# Designing a minibinder against a bacterial DUF5069 protein

The target is a DUF5069 domain-containing protein from bacteria.

Target sequence: MQVNGLRSPFQKGSGLYHFSRMLDKIRLHQAGQLPEEYHPNFGLRAGLDGHLCGFLGVEHADVYERVRQGGSDDEVAEWCFQRGLRPSKMQLRIWNEFARKFGWNDIAAKFLARMKQEDGLEHRTDIVTAFELIDLREGREGESPNET

Starting binder: SKLIVQSMADFFGMSEEEAAKIFSGIKTEAGLRALIAAAENKPPKDDENEFDKAFLIRQLKKEIIKRRKQ

Every structure and every effect on binding described here is a computed prediction, not a measurement.

## Mutant 1: S7M

Binder Ser7, in helix 1, makes no lasting contact with the target. Replacing it with methionine is predicted to be deleterious, so the starting design remains the running best. Met7 reaches target Arg114, but binder Gln6 stops packing against that arginine, suggesting that one contact merely displaces another.

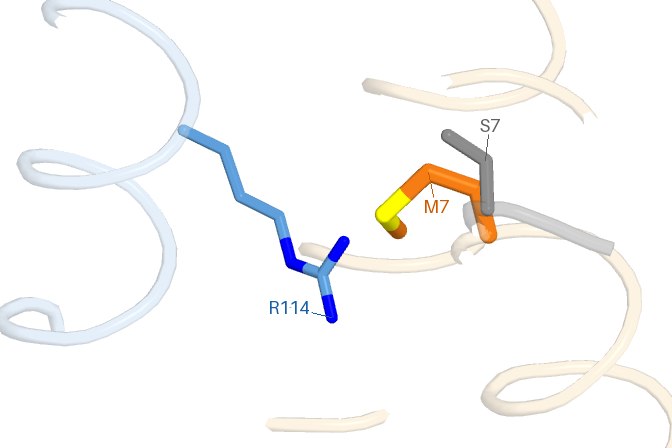
S7M beside target Arg114, with the old side chain gray, the new one orange and target residues blue. Only one of the repeated predictions is pictured each time, with dashes for its possible hydrogen bonds; the description keeps to bonds found in a majority of the models.

## Mutant 2: R58T

Binder Arg58, in helix 4, forms salt bridges with target Glu37 and Glu118 and leans on Met115, but also lies near the positive Arg137. Threonine here is predicted to be neutral and is not kept. Thr58 only grazes target Pro40, so the lost salt bridges may have been offset by burial costs or repulsion from Arg137.

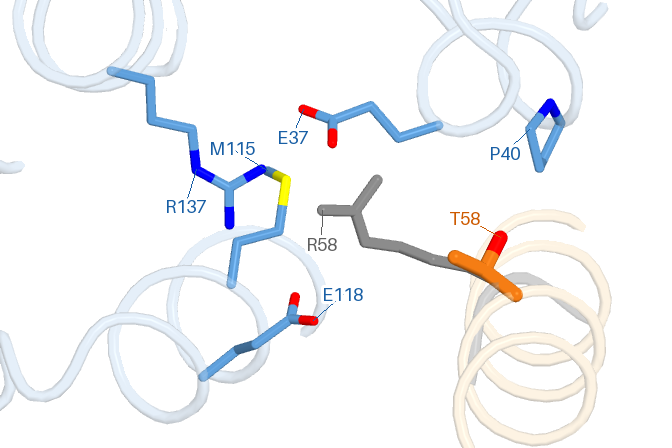
R58T with target Glu37, Pro40, Met115, Glu118 and Arg137.

## Mutant 3: F55M, R58A

Binder Phe55, in helix 4, rests against target Phe111, Arg114 and Met115, while Arg58 pairs with Glu37 and Glu118. The mutant is predicted to bind better and becomes the running best. Met55 keeps the same partners, Ala58 meets target Pro40, and binder Leu3 and Asp52 gain contacts with Arg114. Less bulky side chains may let the helix settle more comfortably, though neither edit is isolated.

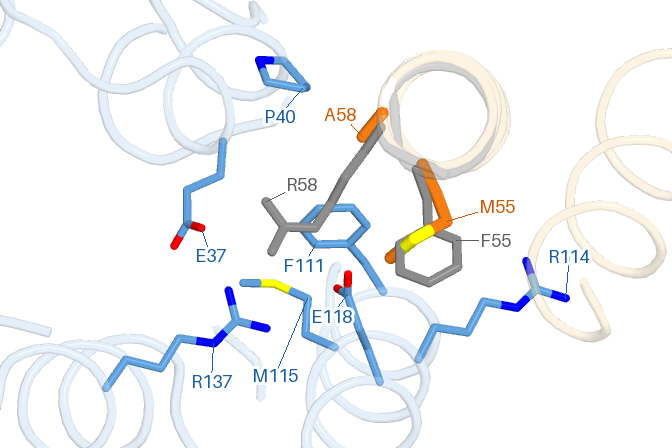
F55M and R58A with target Glu37, Pro40, Phe111, Arg114, Met115, Glu118 and Arg137.

## Mutant 4: E50D, F51E, M55R

In helix 4, binder Glu50 hydrogen-bonds to the backbone of target Arg45 and Ala46. Phe51 sits in a pocket that includes target Ala46, Phe102, Ile107 and Phe111, and Met55 covers Phe111 and Met115. This mutant scores far below the running best, and the model cannot place it reliably. Putting charges on a largely nonpolar surface is the likely problem, since burying them means stripping away their water.

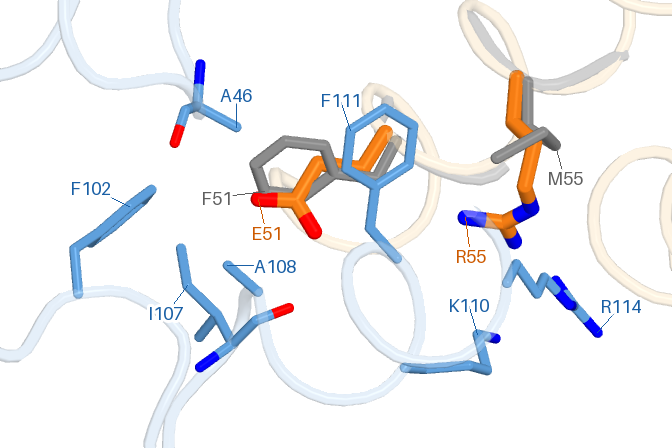
F51E and M55R, laid onto the earlier design's pose, with target Ala46, Phe102, Ile107, Ala108, Lys110, Phe111 and Arg114.

## Mutant 5: Q6S, E50D, K62P

Binder Gln6 brushes target Arg114 and Gln117, Glu50 holds the Arg45–Ala46 backbone, and Lys62 pairs with Glu118. The mutant is expected to be a weaker binder and is dropped. The pose shifts, with Ser6 against target Arg114, Pro62 against Pro40, and Asp50 trading the backbone hydrogen bonds for a salt bridge to Arg45. That trade may be unfavorable, and proline may also disturb helix 4.

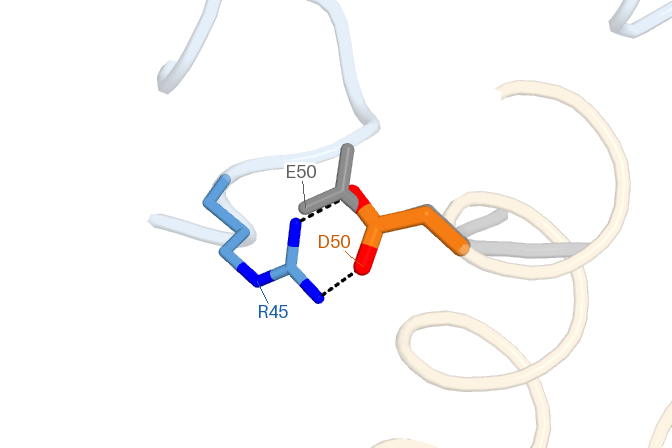
E50D with target Arg45, the old binder laid onto the new pose.

## Mutant 6: L3M

Binder Leu3, in helix 1, lies against target Arg114, Gln117 and Glu118. Methionine is predicted to be strongly deleterious, and leucine stays. Met3 loses Arg114, while binder Asp52 loses its salt bridge to that residue and Gln59 its hydrogen bond to Glu118. In this pose, branched leucine seems to brace the interface better than a flexible chain does.

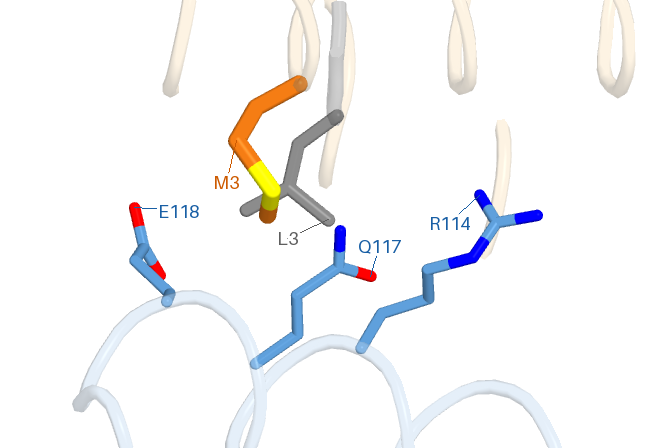
L3M with target Arg114, Gln117 and Glu118.

## Mutant 7: K21R, N49Q, A54G

Binder Lys21 in helix 2 and Asn49 in helix 4 have no persistent target partners, whereas Ala54 touches target Leu44. Together the edits are predicted to be beneficial, and all are carried forward. Arg21 and Gln49 stay off the target, and Gly54 skims Leu44 and Ala46. The pose shifts, bringing binder Leu3 onto target Phe111 and Met55 onto Ala46. Removing a methyl group may make room for this, but the edits are not tested separately.

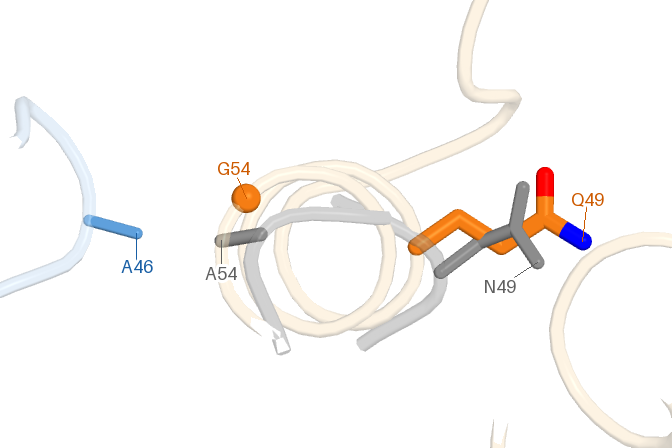
A54G and N49Q with target Ala46, the old binder laid onto the new pose.

## Mutant 8: Q59Y, K61D

In helix 4, binder Gln59 now rests on target Phe111 and Lys61 on Pro40. This pair is predicted to bind much worse and is discarded. Tyr59 spans Pro40 and Phe111, but Asp61 loses touch with the target and binder Met55 leaves Ala46. Aspartate lacks lysine's long nonpolar stem and brings negative charge toward target Glu36 and Glu37, while the tyrosine may crowd the interface.

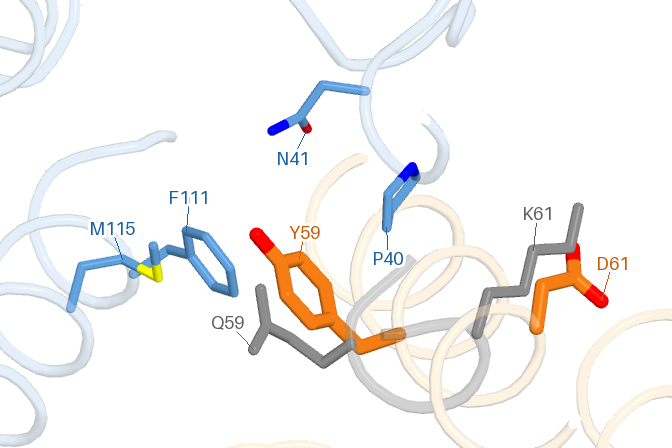
Q59Y and K61D with target Pro40, Asn41, Phe111 and Met115.

## Mutant 9: L3M, Q6E

Binder Leu3 now contacts target Phe111, Arg114, Met115 and Glu118, and Gln6 lies along Arg114. The combination is predicted to be neutral, leaving the running best unchanged. Met3 retains only Arg114 and Met115, while Glu6 adds a salt bridge to Arg114. The new charge pair may compensate for poorer packing, although the pose has also changed since L3M was tried alone.

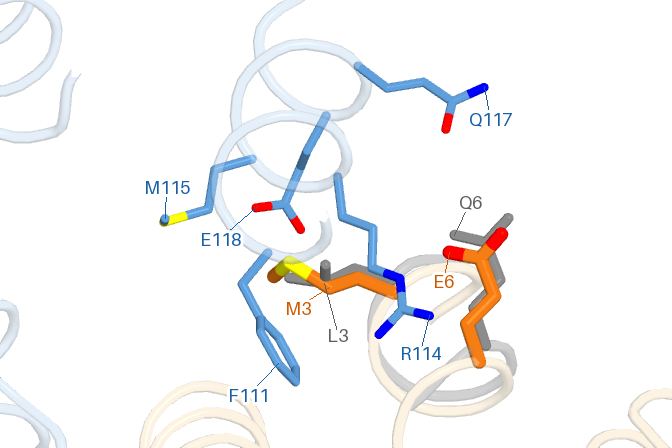
L3M and Q6E with target Phe111, Arg114, Met115, Gln117 and Glu118.

## Mutant 10: M55F

Binder Met55 lies between target Ala46 and Phe111. Restoring the original phenylalanine is expected to give a much weaker binder, so methionine stays. Phe55 contacts Phe111 and Arg114 instead of Ala46, and binder Leu3 and Gln59 both lose Phe111. The rigid ring probably keeps its neighbors away, where methionine can bend around them.

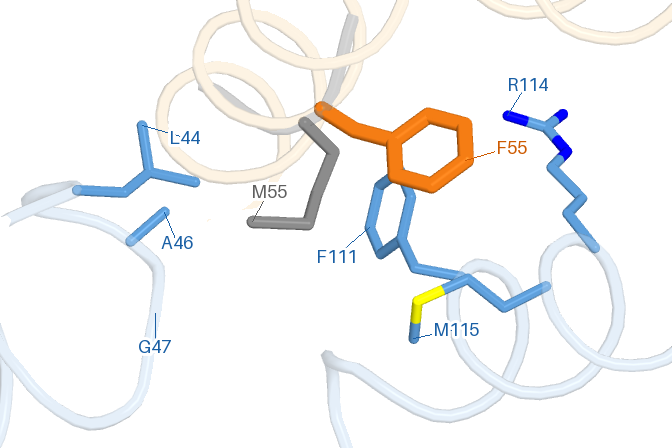
M55F with target Leu44, Ala46, Gly47, Phe111, Arg114 and Met115.

## Mutant 11: L3D, D47Y, M55R

Binder Leu3 and Met55 both contact target Phe111, while Asp47, in helix 4, makes only glancing contact with Ile107. The mutant scores far below the running best and has no dependable predicted placement. As in mutant 4, charges replace central nonpolar side chains, which is the likeliest cause. The effect of Tyr47 cannot be separated out.

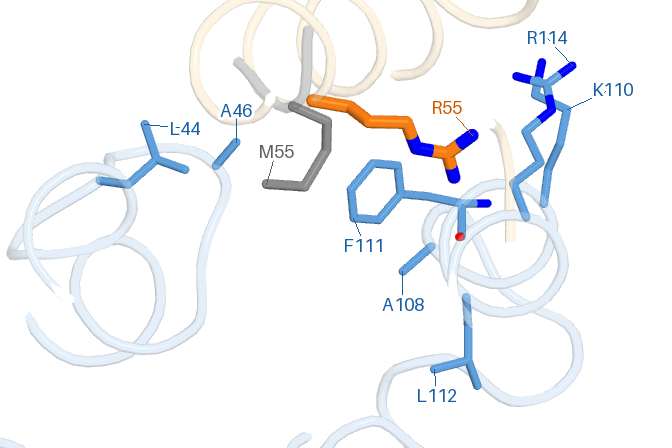
M55R, laid onto the earlier design's pose, with target Leu44, Ala46, Ala108, Lys110, Phe111, Leu112 and Arg114.

## Mutant 12: S1A, E50Q, K62Y

Binder Ser1, at the N-terminus, grazes target Glu118, Glu50 now only brushes Arg45, and Lys62 rests against Pro40. The mutant scores about level with the running best and is not adopted. Ala1 and Gln50 keep the same light contacts, and Tyr62 moves to target Glu37. These rim positions appear fairly tolerant, or else small gains and losses cancel.

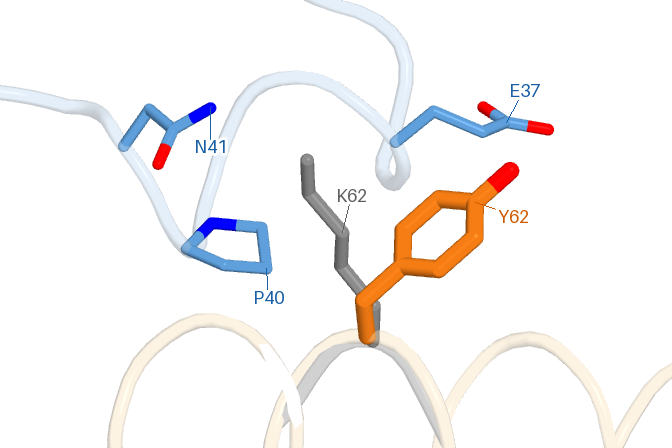
K62Y with target Glu37, Pro40 and Asn41.

## Mutant 13: S7M

In the current pose, binder Ser7 just reaches target Arg114. Methionine is predicted to be beneficial and joins the running best. Met7 lands on target Phe111, binder Phe51 also gains that ring, Met55 reaches Leu44, and Ser1 hydrogen-bonds to Glu118. The contrast with mutant 1 probably reflects the intervening edits and shift in pose, which put a nonpolar partner within reach.

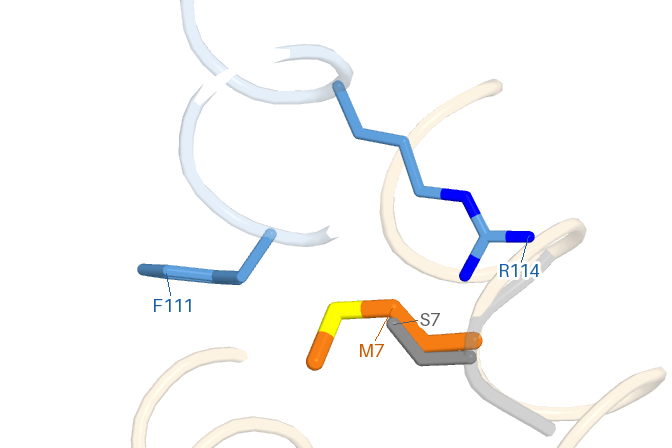
S7M with target Phe111 and Arg114.

## Mutant 14: Q6S, D10M

In helix 1, binder Gln6 lies along target Arg114 and hydrogen-bonds to Gln117, while Asp10 forms salt bridges with Lys110 and Arg114. The mutant is predicted to bind worse and is set aside. Both new residues touch Arg114, Ser6 with a hydrogen bond, but the Asp10 bridges disappear, as does the one from binder Asp52 to Lys110. Lost charge pairing is a plausible cause, though Q6S may contribute.

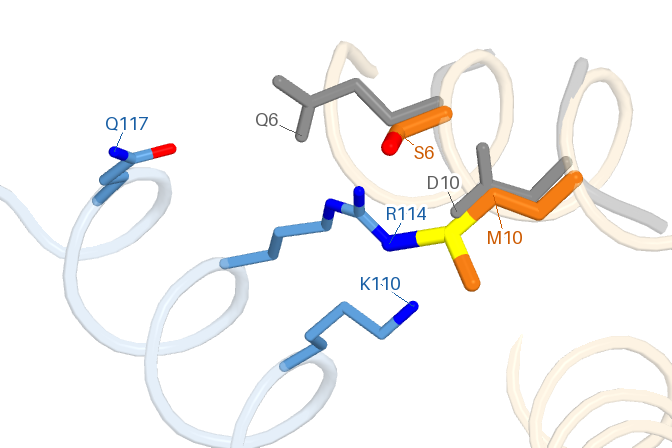
Q6S and D10M with target Lys110, Arg114 and Gln117.

## Mutant 15: Q6R, E50I, Q59I

Binder Gln6 engages target Arg114 and Gln117, Glu50 skims Arg45 and Ala46, and Gln59 touches Phe111. These edits are predicted to be strongly deleterious and are not retained. Ile50 still brushes Arg45 and Ile59 keeps Phe111, but Arg6 loses its partners, and binder Ser1 and Leu3 lose their hydrogen bonds to Glu118. Repulsion between Arg6 and target Arg114 could be loosening helix 1.

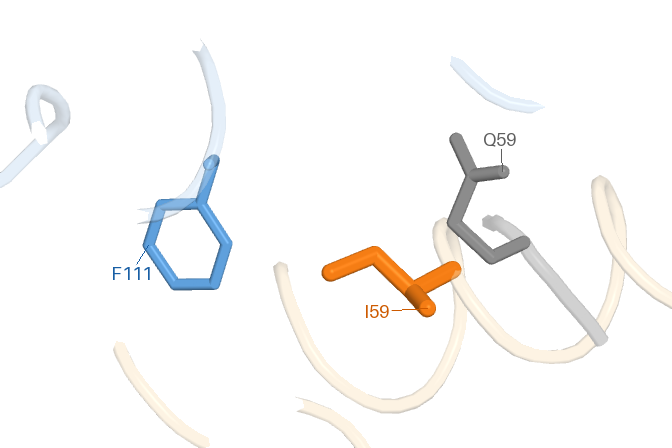
Q59I with target Phe111.

## Mutant 16: P43A, A58P

Binder Pro43 sits in a loop with no stable target contact, and Ala58 faces target Pro40. The mutant is expected to be a far weaker binder and is rejected. Ala43 remains free, and Pro58 keeps Pro40 and adds Leu44, so the contacts do not explain the drop. Proline, lacking a backbone NH, may distort helix 4, or losing Pro43 may slacken the loop.

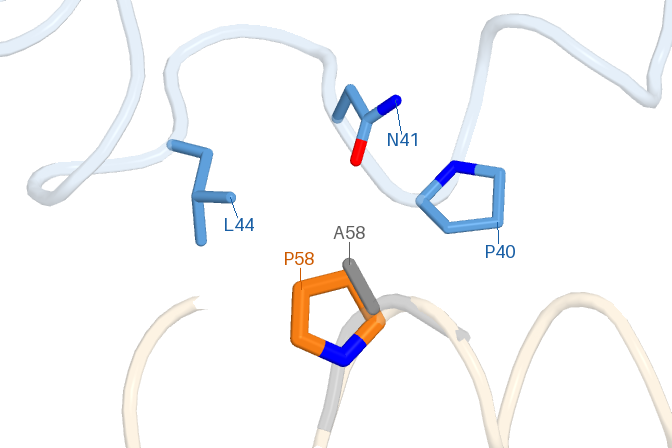
A58P with target Pro40, Asn41 and Leu44.

## Mutant 17: D10R

Binder Asp10 pairs with target Lys110 and Arg114. With arginine in its place, the mutant scores far below the running best, so aspartate stays. Arg10 puts positive charge beside Lys110, binder Glu48 and Asp52 lose their bridges to that lysine, and Phe51 loses target Phe102. The charge reversal appears to unsettle helix 4 as well as its own site.

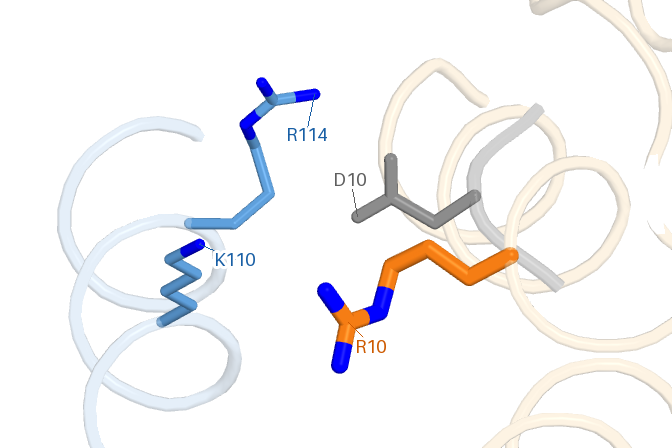
D10R with target Lys110 and Arg114.

## What this target wants from a binder

The overall best is mutant 13, which carries S7M, K21R, N49Q, A54G, F55M and R58A. It is predicted to bind far better than the starting design, with a confidently modelled interface.

Final binder: SKLIVQMMADFFGMSEEEAARIFSGIKTEAGLRALIAAAENKPPKDDEQEFDKGMLIAQLKKEIIKRRKQ

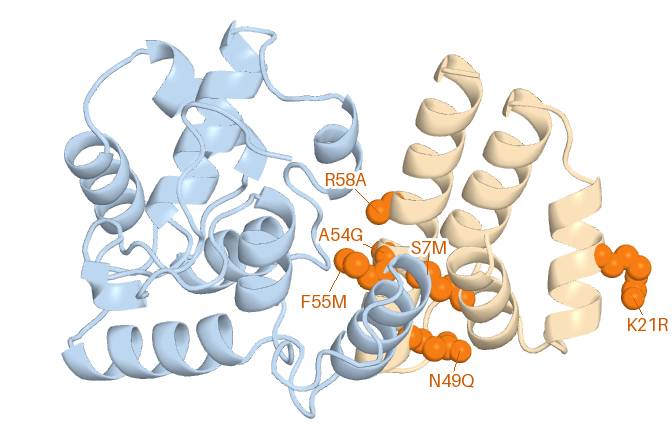
The final complex, with the target pale blue, the binder pale orange and side chains that differ from the start as orange spheres.

The predictions favor a nonpolar core around target Phe111, built from binder Leu3, Met7, Phe51 and Met55. Phe51 fills the pocket lined by target Ala46, Phe102, Ile107 and Ala108. Position 55 prefers flexible methionine to phenylalanine, position 3 does best with leucine, and Met7 helps in the pose where it reaches Phe111.

Beside that core, they favor acidic residues facing target Lys110 and Arg114, with the clearest evidence for binder Asp10, supported by Glu48 and Asp52. Binder Ser1 and Gln6 add hydrogen bonds to target Glu118 and Gln117. Small residues at binder positions 54 and 58 seem to suit the surface around target Leu44 and Pro40, although both arrive alongside other edits. Binder Lys61, Lys62 and Ile65 also cover Pro40, and Lys69 pairs with target Glu37.

The predictions argue against charges in the core, positive residues facing target Lys110 and Arg114, and probably proline within helix 4. An added contact is no guarantee of better predicted binding, because the same edit can help or hurt depending on the pose and on what its neighbors give up.